The target is the DUF7668 domain-containing protein from Kribbella qitaiheensis.

Target sequence: MPVPERFRPLLAHVIDLVAAGDLDGLRRDPRIALSDPDDPLYWVREYPGTVVKLPEEAWEFAEVIIARDDGVTWSVAVDLWTAEEGRSDLILEAEVRQHRDGLVIEVENIHVW

Starting binder sequence: MERELVRRVMELQRLVVRLYRKLSPENRVKVFRLKKKLSYERKARAEGKSKEEQLRDQMRDTEEIKEEIERLLRAQ

Co-folded model of the target and the binder:
């Protein structure tokens, strides 16, 4: 299932912070929860490639894998892109949830599958 | 050493992602649920383990995921 367009700004924001290596930015955004608050970027650092801002074509590969029965929670997978490869083997795994005031995201993993 | 083990885990994972991408959407859901379950269980038992031990557990889980993907590919 394709990722709804309304999810794109929050997902892109998270990925921009990942590409910048900006752990403080990830921690301080109240919309973002980190499942691993201590070292969520470990696999990004170890990956032989430089994560970049998502190009527009990346959205064609982004998926909602699971839409929960509550109608407000989605498990999403977004492939990251690197300067060296284009579409990389790194994946952002996240849970997006509709809140009263907008979307929130829990970043579960940023890793090679 | 830890860096060599990281590289070996990544090499296996890269093979796995290529196989995963060949799955039907229905089968990708099945594999994703397995991956989340294994990841949760591995993290829950990680306390007190060295990074090397954690990476070996991750490699074992990745091998299990690979086997399930291969089974599903044969069936689809």
């Amino acid at each position: 299932m394709p990722v709804p367009e309304r999810f794109r700004p929050l997902l892109a924001h998270v990925i921009d912070l990942v590409a910048a290596g900006d752990l403080d930015g990830l921690r301080r955004d109240p919309r973002i929860a980190l499942s691993d608050p201590d070292d969520p970027l470990y696999w990004v650092r170890e990956y032989p490639g430089t994560v970049v801002k998502l190009p527009e074509e990346a959205w064609e590969f982004a998926e909602v894998i699971i839409a929960r029965d509550d109608g407000v929670t989605w498990s999403v997978a977004v492939d990251l892109w690197t300067a060296e490869e284009g579409r990389s083997d790194l994946i952002l795994e996240a849970e997006v949830r509709q809140h009263r005031d907008g979307l929130v995201i829990e970043v579960e993993n940023i890793h090679v599958w | 050493m830890e860096r060599e083990l990281v590289r070996r885990v990544m090499e296996l994972q890269r093979l796995v992602v290529r196989l995963y991408r060949k799955l039907s959407p229905e089968n990708r859901v099945k594999v994703f649920r397995l991956k989340k379950k294994l990841s949760y269980e591995r993290k829950a038992r990680a306390e007190g383990k060295s990074k090397e031990e954690q990476l070996r557990d991750q490699m074992r889980d990745t091998e299990e995921i690979k086997e399930e993907i291969e089974r599903l590919l044969r069936a689809q």

All structures and effects described here come from computational prediction, not from measurement.

## Round 1: position 32

With p.Phe32Leu, the binder is expected to be weaker, so the starting design remains the baseline. Phe32, on the binder's second helix, lies against target Ile65 and Glu93. Leucine keeps Ile65 but trades Glu93 for Trp113, suggesting that a broad ring covers this surface better than a smaller, branched group.

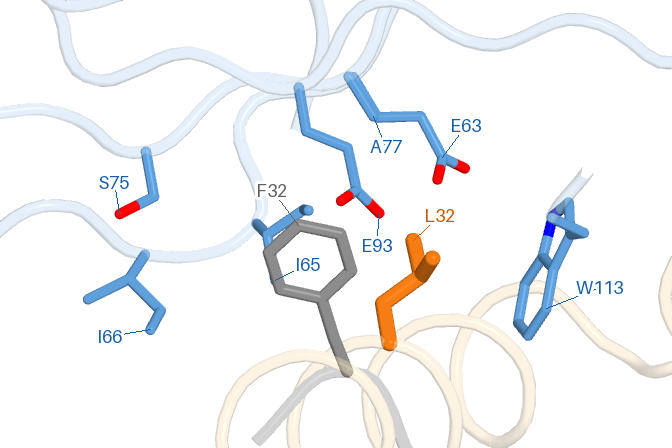
Substitution p.Phe32Leu near target Ile65, Glu93 and Trp113, with the old side chain gray, the new one orange and target residues blue. Dashes in these pictures mark polar contacts in a single prediction; some don't hold up in repeat predictions, and the text doesn't count them.

## Round 2: positions 16 and 36

After p.Val16Ala/p.Lys36Arg, the modelled interface is essentially unchanged, and the baseline stays. Arginine preserves the lysine's hydrogen bond to target Ser75 and salt bridge to Glu108, though its charge comes close to the target's Arg68. On the first helix, Ala16 settles against target Trp113, which valine only grazed.

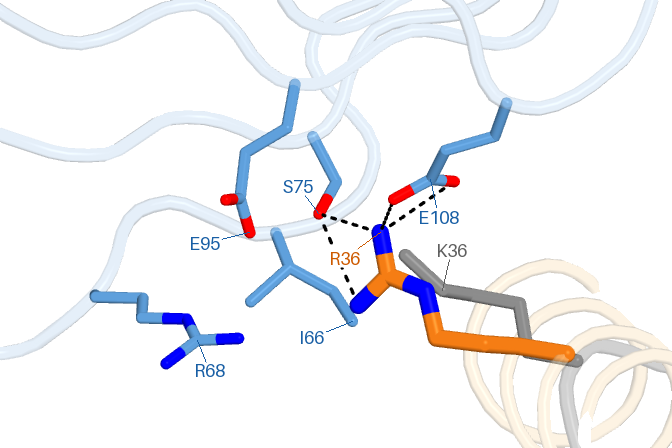
Substitution p.Lys36Arg beside target Arg68, Ser75 and Glu108.

## Round 3: position 10

The p.Met10His variant is much less likely to bind, by the model, and is dropped. From the first helix, Met10 reaches target Trp43, Glu46, Tyr47 and Val112. Histidine adds Pro48 but loses Trp43 and Glu46. A rigid, polar ring probably cannot follow this largely hydrophobic surface as flexible methionine does.

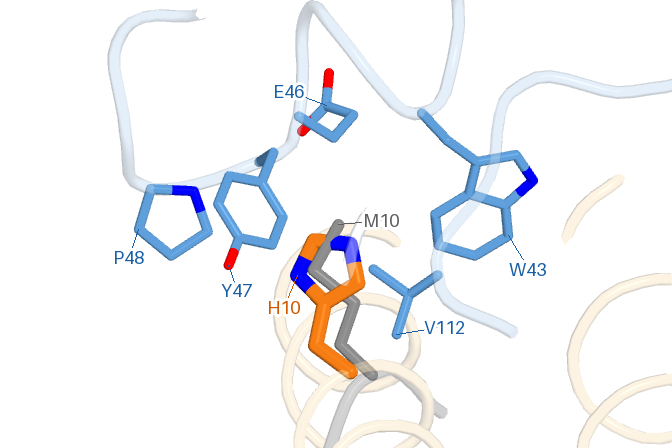
Substitution p.Met10His among target Trp43, Glu46, Tyr47, Pro48 and Val112.

## Round 4: positions 28 and 58

Under p.Arg28Tyr/p.Gln58Ile, the modelled interface deteriorates, and neither substitution is kept. Tyr28 touches target Ile65 and hydrogen-bonds to Trp113, but gives up the arginine's salt bridge to Glu63. Binder Arg14 and Arg21 also lose salt bridges, to target Glu85 and Asp79. Position 58, on the third helix, only skims target Trp43 either way, so lost charge pairing is a plausible cause.

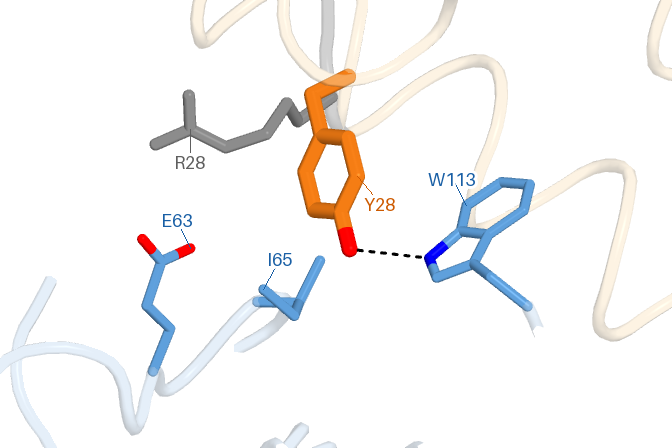
Substitution p.Arg28Tyr with target Glu63, Ile65 and Trp113.

## Round 5: positions 21 and 43

The pair p.Arg21Lys/p.Lys43Arg is about as likely to bind as the baseline, by the model, and is not adopted. Lys21 loses the arginine's salt bridges to target Asp79 and Asp89 and its hydrogen bond to the Ser88 backbone. Binder Arg43 keeps a hydrogen bond to target Asn109 while adding Ser35 and the Glu108 backbone. Loss and gain may cancel.

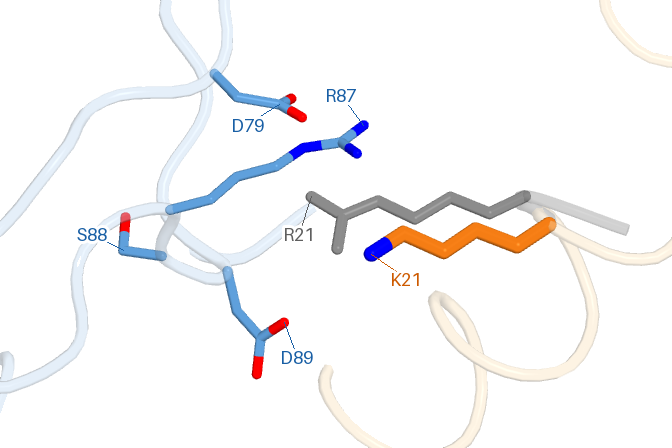
Substitution p.Arg21Lys near target Asp79, Arg87, Ser88 and Asp89.

## Round 6: positions 16 and 32

The design carrying p.Val16Leu/p.Phe32Glu is expected to be a far weaker binder and is discarded. Leu16 rests against target Trp113. Glu32 still touches target Ile65, but replaces a hydrophobic ring with a negative charge next to Glu93. Repulsion and the missing ring are the likelier culprits, consistent with round 1, although the substitutions are not separated here.

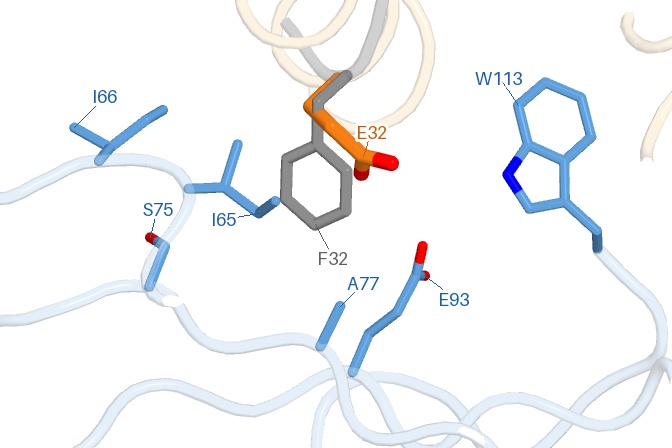
Substitution p.Phe32Glu beside target Ile65 and Glu93.

## Round 7: positions 17 and 29

With p.Val17Leu/p.Val29Ala, the modelled interface improves, and this design becomes the baseline. Leu17 retains the valine's contacts with target Asp89 and Trp113 and extends to Ile91, while Ala29 largely withdraws from target Ile65. Binder Lys35 and Lys43 gain hydrogen bonds to the target backbone. Leucine's longer hydrophobic reach may help, but either substitution could contribute.

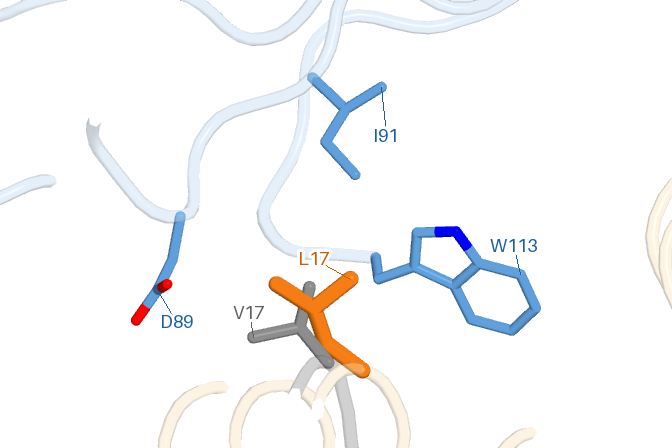
Substitution p.Val17Leu against target Asp89, Ile91 and Trp113.

## Round 8: positions 39 and 43

Introducing p.Ser39Ala/p.Lys43Glu makes no appreciable difference to the modelled interface, so the baseline holds. Binder Ser39 had only brushed target Asn109, whereas Lys43 hydrogen-bonded to Asn109 and the Glu108 backbone. Neither replacement keeps a lasting contact, which suggests that these bonds, at the end of the second helix, contribute little.

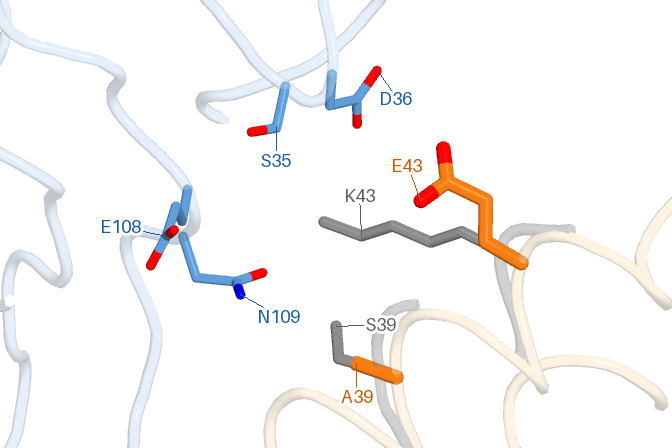
Substitutions p.Ser39Ala/p.Lys43Glu near target Ser35, Asp36, Glu108 and Asn109.

## Round 9: positions 43 and 46

The p.Lys43Arg/p.Ala46Lys design is expected to be a stronger binder and takes over as the baseline. Arg43 keeps the lysine's hydrogen bonds and also lies against target Ser35 and Asp36. In the binder's adjoining loop, Lys46 forms a salt bridge to Asp36, where alanine made no stable contact. Positive charge appears to suit this acidic target loop, though the credit belongs to the pair.

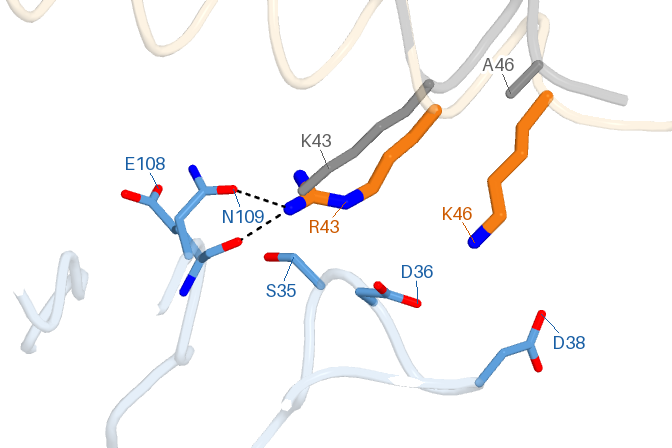
Substitutions p.Lys43Arg/p.Ala46Lys with target Ser35, Asp36, Asp38, Glu108 and Asn109.

## Round 10: position 10

By the model, p.Met10Tyr makes the design less likely to bind, so methionine stays. Like histidine, tyrosine touches target Tyr47, Pro48 and Val112 but abandons Trp43 and Glu46. That two different rings shift the same way suggests that shape and flexibility matter here more than bulk.

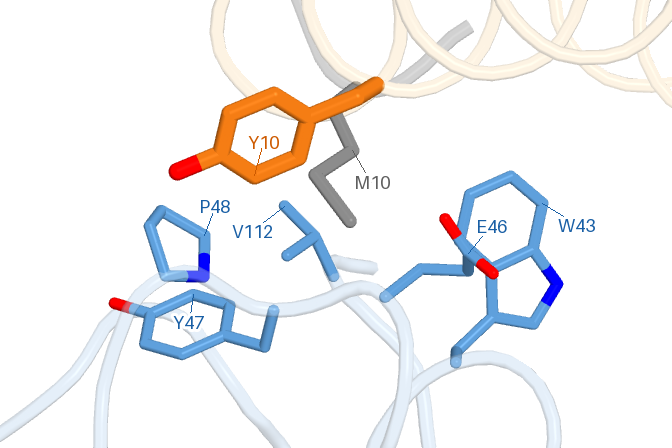
Substitution p.Met10Tyr among target Trp43, Glu46, Tyr47, Pro48 and Val112.

## Round 11: position 6

The modelled interface holds level with p.Val6Thr, which is not carried forward. Threonine is shaped much like valine and keeps its contacts with target Tyr42, Trp43 and Glu46. Its hydroxyl hydrogen-bonds to Tyr42, but binder Glu2 loses its bond to that residue, apparently an even exchange.

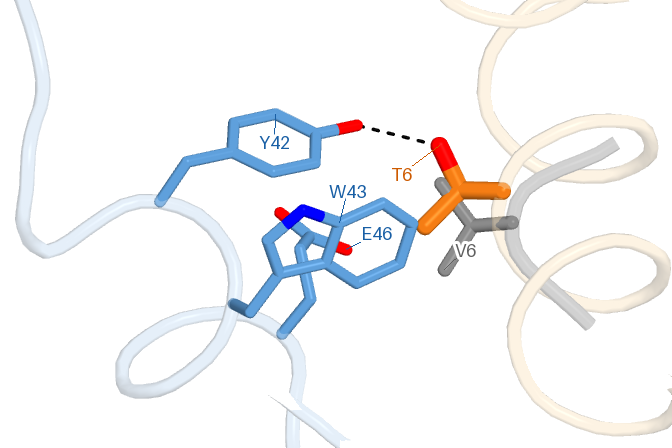
Substitution p.Val6Thr against target Tyr42, Trp43 and Glu46.

## Round 12: positions 13 and 43

A weaker binder is expected from p.Gln13Asn/p.Arg43Ile, and the pair is set aside. Asn13 still touches target Val112 and Trp113, but the shorter amide loses the hydrogen bond to the Val112 backbone. Binder Ile43 makes no hydrogen bonds and touches only target Asp36. Since round 8 tolerates losing the bonds at position 43, Gln13 may matter more, although that test uses an earlier baseline.

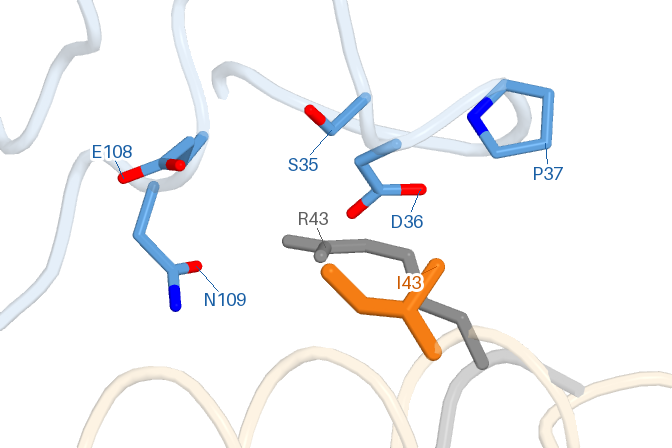
Substitution p.Arg43Ile near target Ser35, Asp36, Glu108 and Asn109.

## Round 13: positions 35 and 51

The modelled interface deteriorates sharply with p.Lys35Tyr/p.Lys51Val, so the baseline is retained. Binder Lys35 forms a salt bridge to target Glu93 and hydrogen bonds to His111 and the Trp113 backbone. Tyrosine bonds to Glu93 and Asn109 instead, but carries no charge. On the third helix, Val51 nearly loses target Tyr42. Both losses may count, and the ring's added contacts evidently do not compensate.

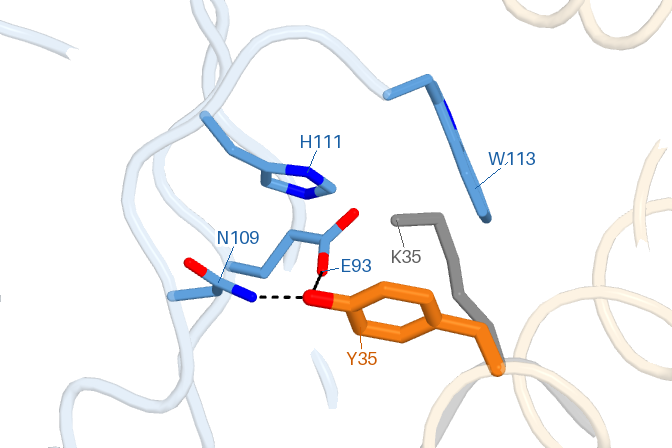
Substitution p.Lys35Tyr among target Glu93, Asn109, His111 and Trp113.

## Round 14: position 58

With p.Gln58Met, the binder is expected to be neither stronger nor weaker, and glutamine stays. Both side chains, similar in length, now lie against target Trp43. Making this contact more hydrophobic seems to offer nothing extra.

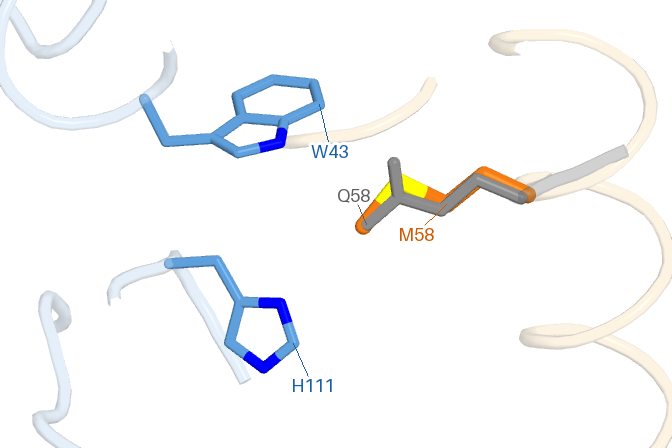
Substitution p.Gln58Met near target Trp43 and His111.

## Round 15: position 31

The single substitution p.Val31Ala makes the design more likely to bind, by the model, and sets a new baseline. Valine sat against target Trp113, which alanine hardly reaches, while binder Lys35 gains packing against target His111. The contacts alone do not explain the gain. Alanine may relieve crowding around the tryptophan, and it generally favors a helix more than valine does.

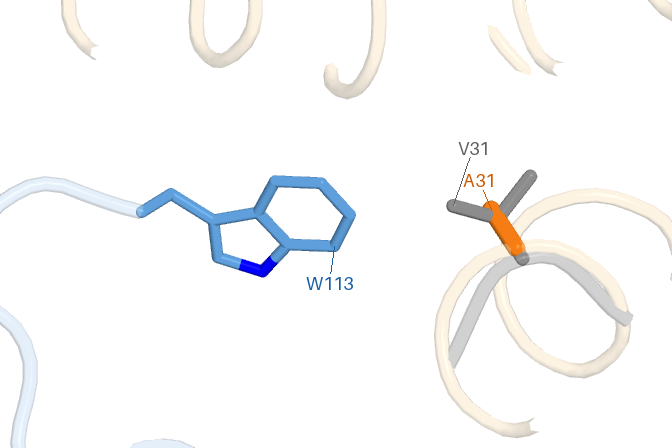
Substitution p.Val31Ala beside target Trp113.

## Round 16: positions 6 and 16

Combining p.Val6Thr/p.Val16Thr leaves the modelled interface much as it was, and neither is adopted. Thr6 again takes over the hydrogen bond to target Tyr42 from binder Glu2. Thr16 touches target Trp113 as valine does. Both sites appear to tolerate a hydroxyl on a side chain of similar size.

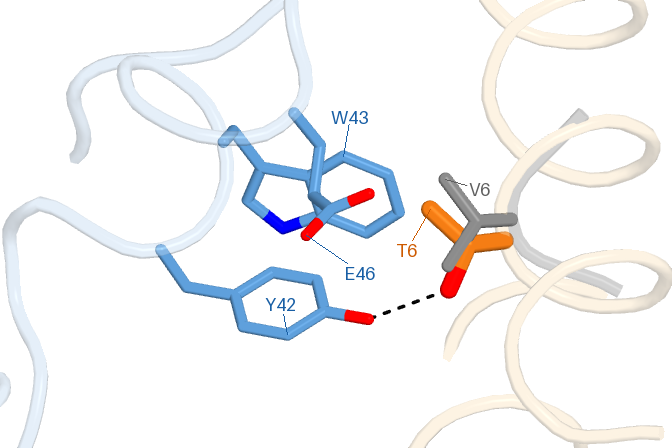
Substitution p.Val6Thr with target Tyr42, Trp43 and Glu46.

## Round 17: positions 6 and 10

The p.Val6Pro/p.Met10Pro variant is expected to be a weaker binder and is not kept. Pro6 has only glancing contact with target Tyr42, Trp43 and Glu46, and Pro10 loses Glu46 and Tyr47. Proline also lacks the backbone hydrogen that a helix uses for bonding, so distortion of the first helix may add to the lost packing.

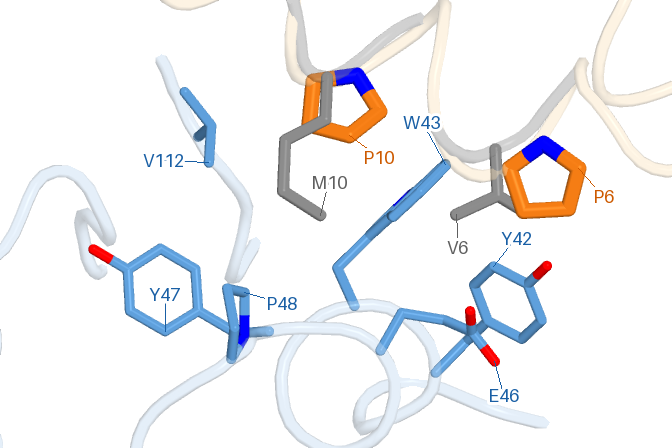
Substitutions p.Val6Pro/p.Met10Pro near target Tyr42, Trp43, Glu46, Tyr47 and Val112.

## Round 18: positions 9 and 35

With p.Val9Phe/p.Lys35Leu, binding is less likely, by the model, and the baseline stands. Phe9 contacts target Trp43 as valine did, while neighboring first-helix residues lose some packing. Leu35 stays against target His111 and Trp113 but forfeits the lysine's hydrogen bonds and its salt bridge to Glu93. Together with round 13, this points to a need for charge at position 35, though neither round isolates it.

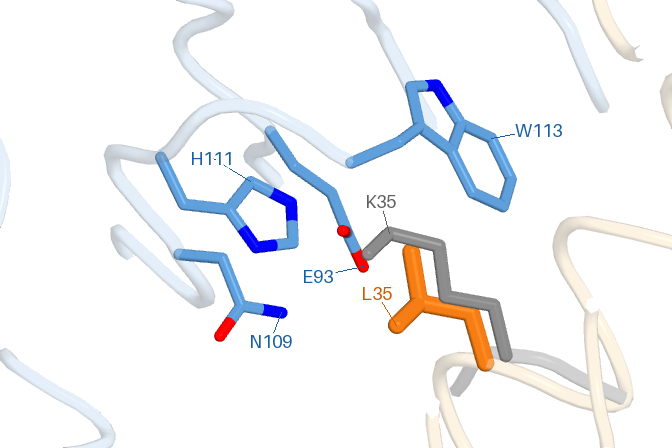
Substitution p.Lys35Leu among target Glu93, His111 and Trp113.

## Round 19: positions 6 and 36

Following p.Val6Leu/p.Lys36Glu, the modelled interface deteriorates greatly, and the pair is rejected. Leu6 keeps the valine's target partners. Binder Glu36 gains a salt bridge to target Arg68, but loses the lysine's bonds to Ser75, Glu95 and Glu108 and brings a negative charge near Glu108. Charge reversal is the probable cause, since positively charged arginine is tolerated in round 2.

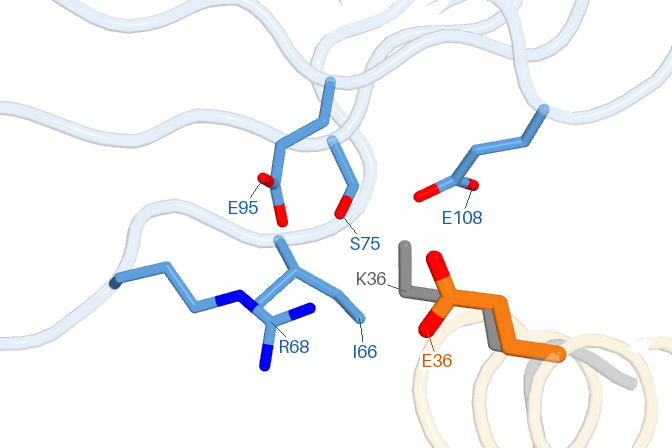
Substitution p.Lys36Glu near target Arg68, Ser75, Glu95 and Glu108.

## What the predictions favor

The best design is the baseline from round 15, carrying p.Val17Leu/p.Val29Ala/p.Val31Ala/p.Lys43Arg/p.Ala46Lys. It is expected to be a far stronger binder than the starting design, and its interface is predicted with confidence.

Final binder sequence: MERELVRRVMELQRLVLRLYRKLSPENRAKAFRLKKKLSYERRARKEGKSKEEQLRDQMRDTEEIKEEIERLLRAQ

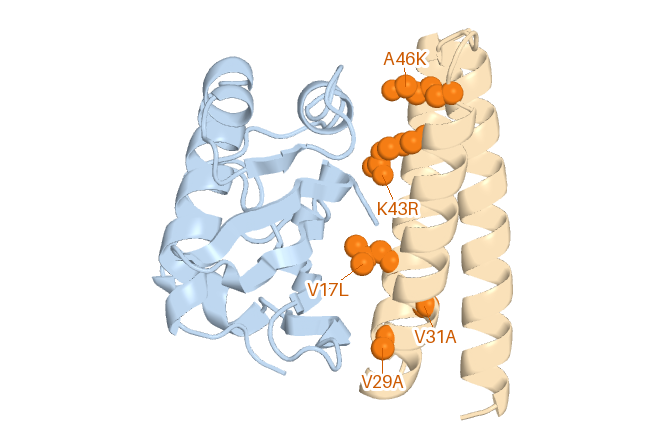
The final complex, with the target pale blue, the binder pale orange and side chains that differ from the start as orange spheres.

The predictions favor well-fitted hydrophobic contacts bordered by positive charge. On the binder's first helix, that means valine or threonine at 6 and flexible methionine at 10, facing target Trp43 and Glu46. Gln13 reaches the target's Val112 backbone, and Leu17 spans Ile91 and Trp113. On the second helix, the preference is for phenylalanine at 32, over target Ile65 and Glu93, and small alanine at 31, beside Trp113.

The target's acidic residues appear to want basic partners: binder Lys35 for Glu93, lysine or arginine at 36 for Glu108, and probably Arg28 for Glu63. Binder Arg43 and Lys46 together suit the target loop from Ser35 to Asp38. Most of these charge preferences are inferred from paired substitutions.

The changes to avoid are rings at binder position 10, prolines in the first helix, acidic side chains at 32 or 36, and uncharged replacements at 35.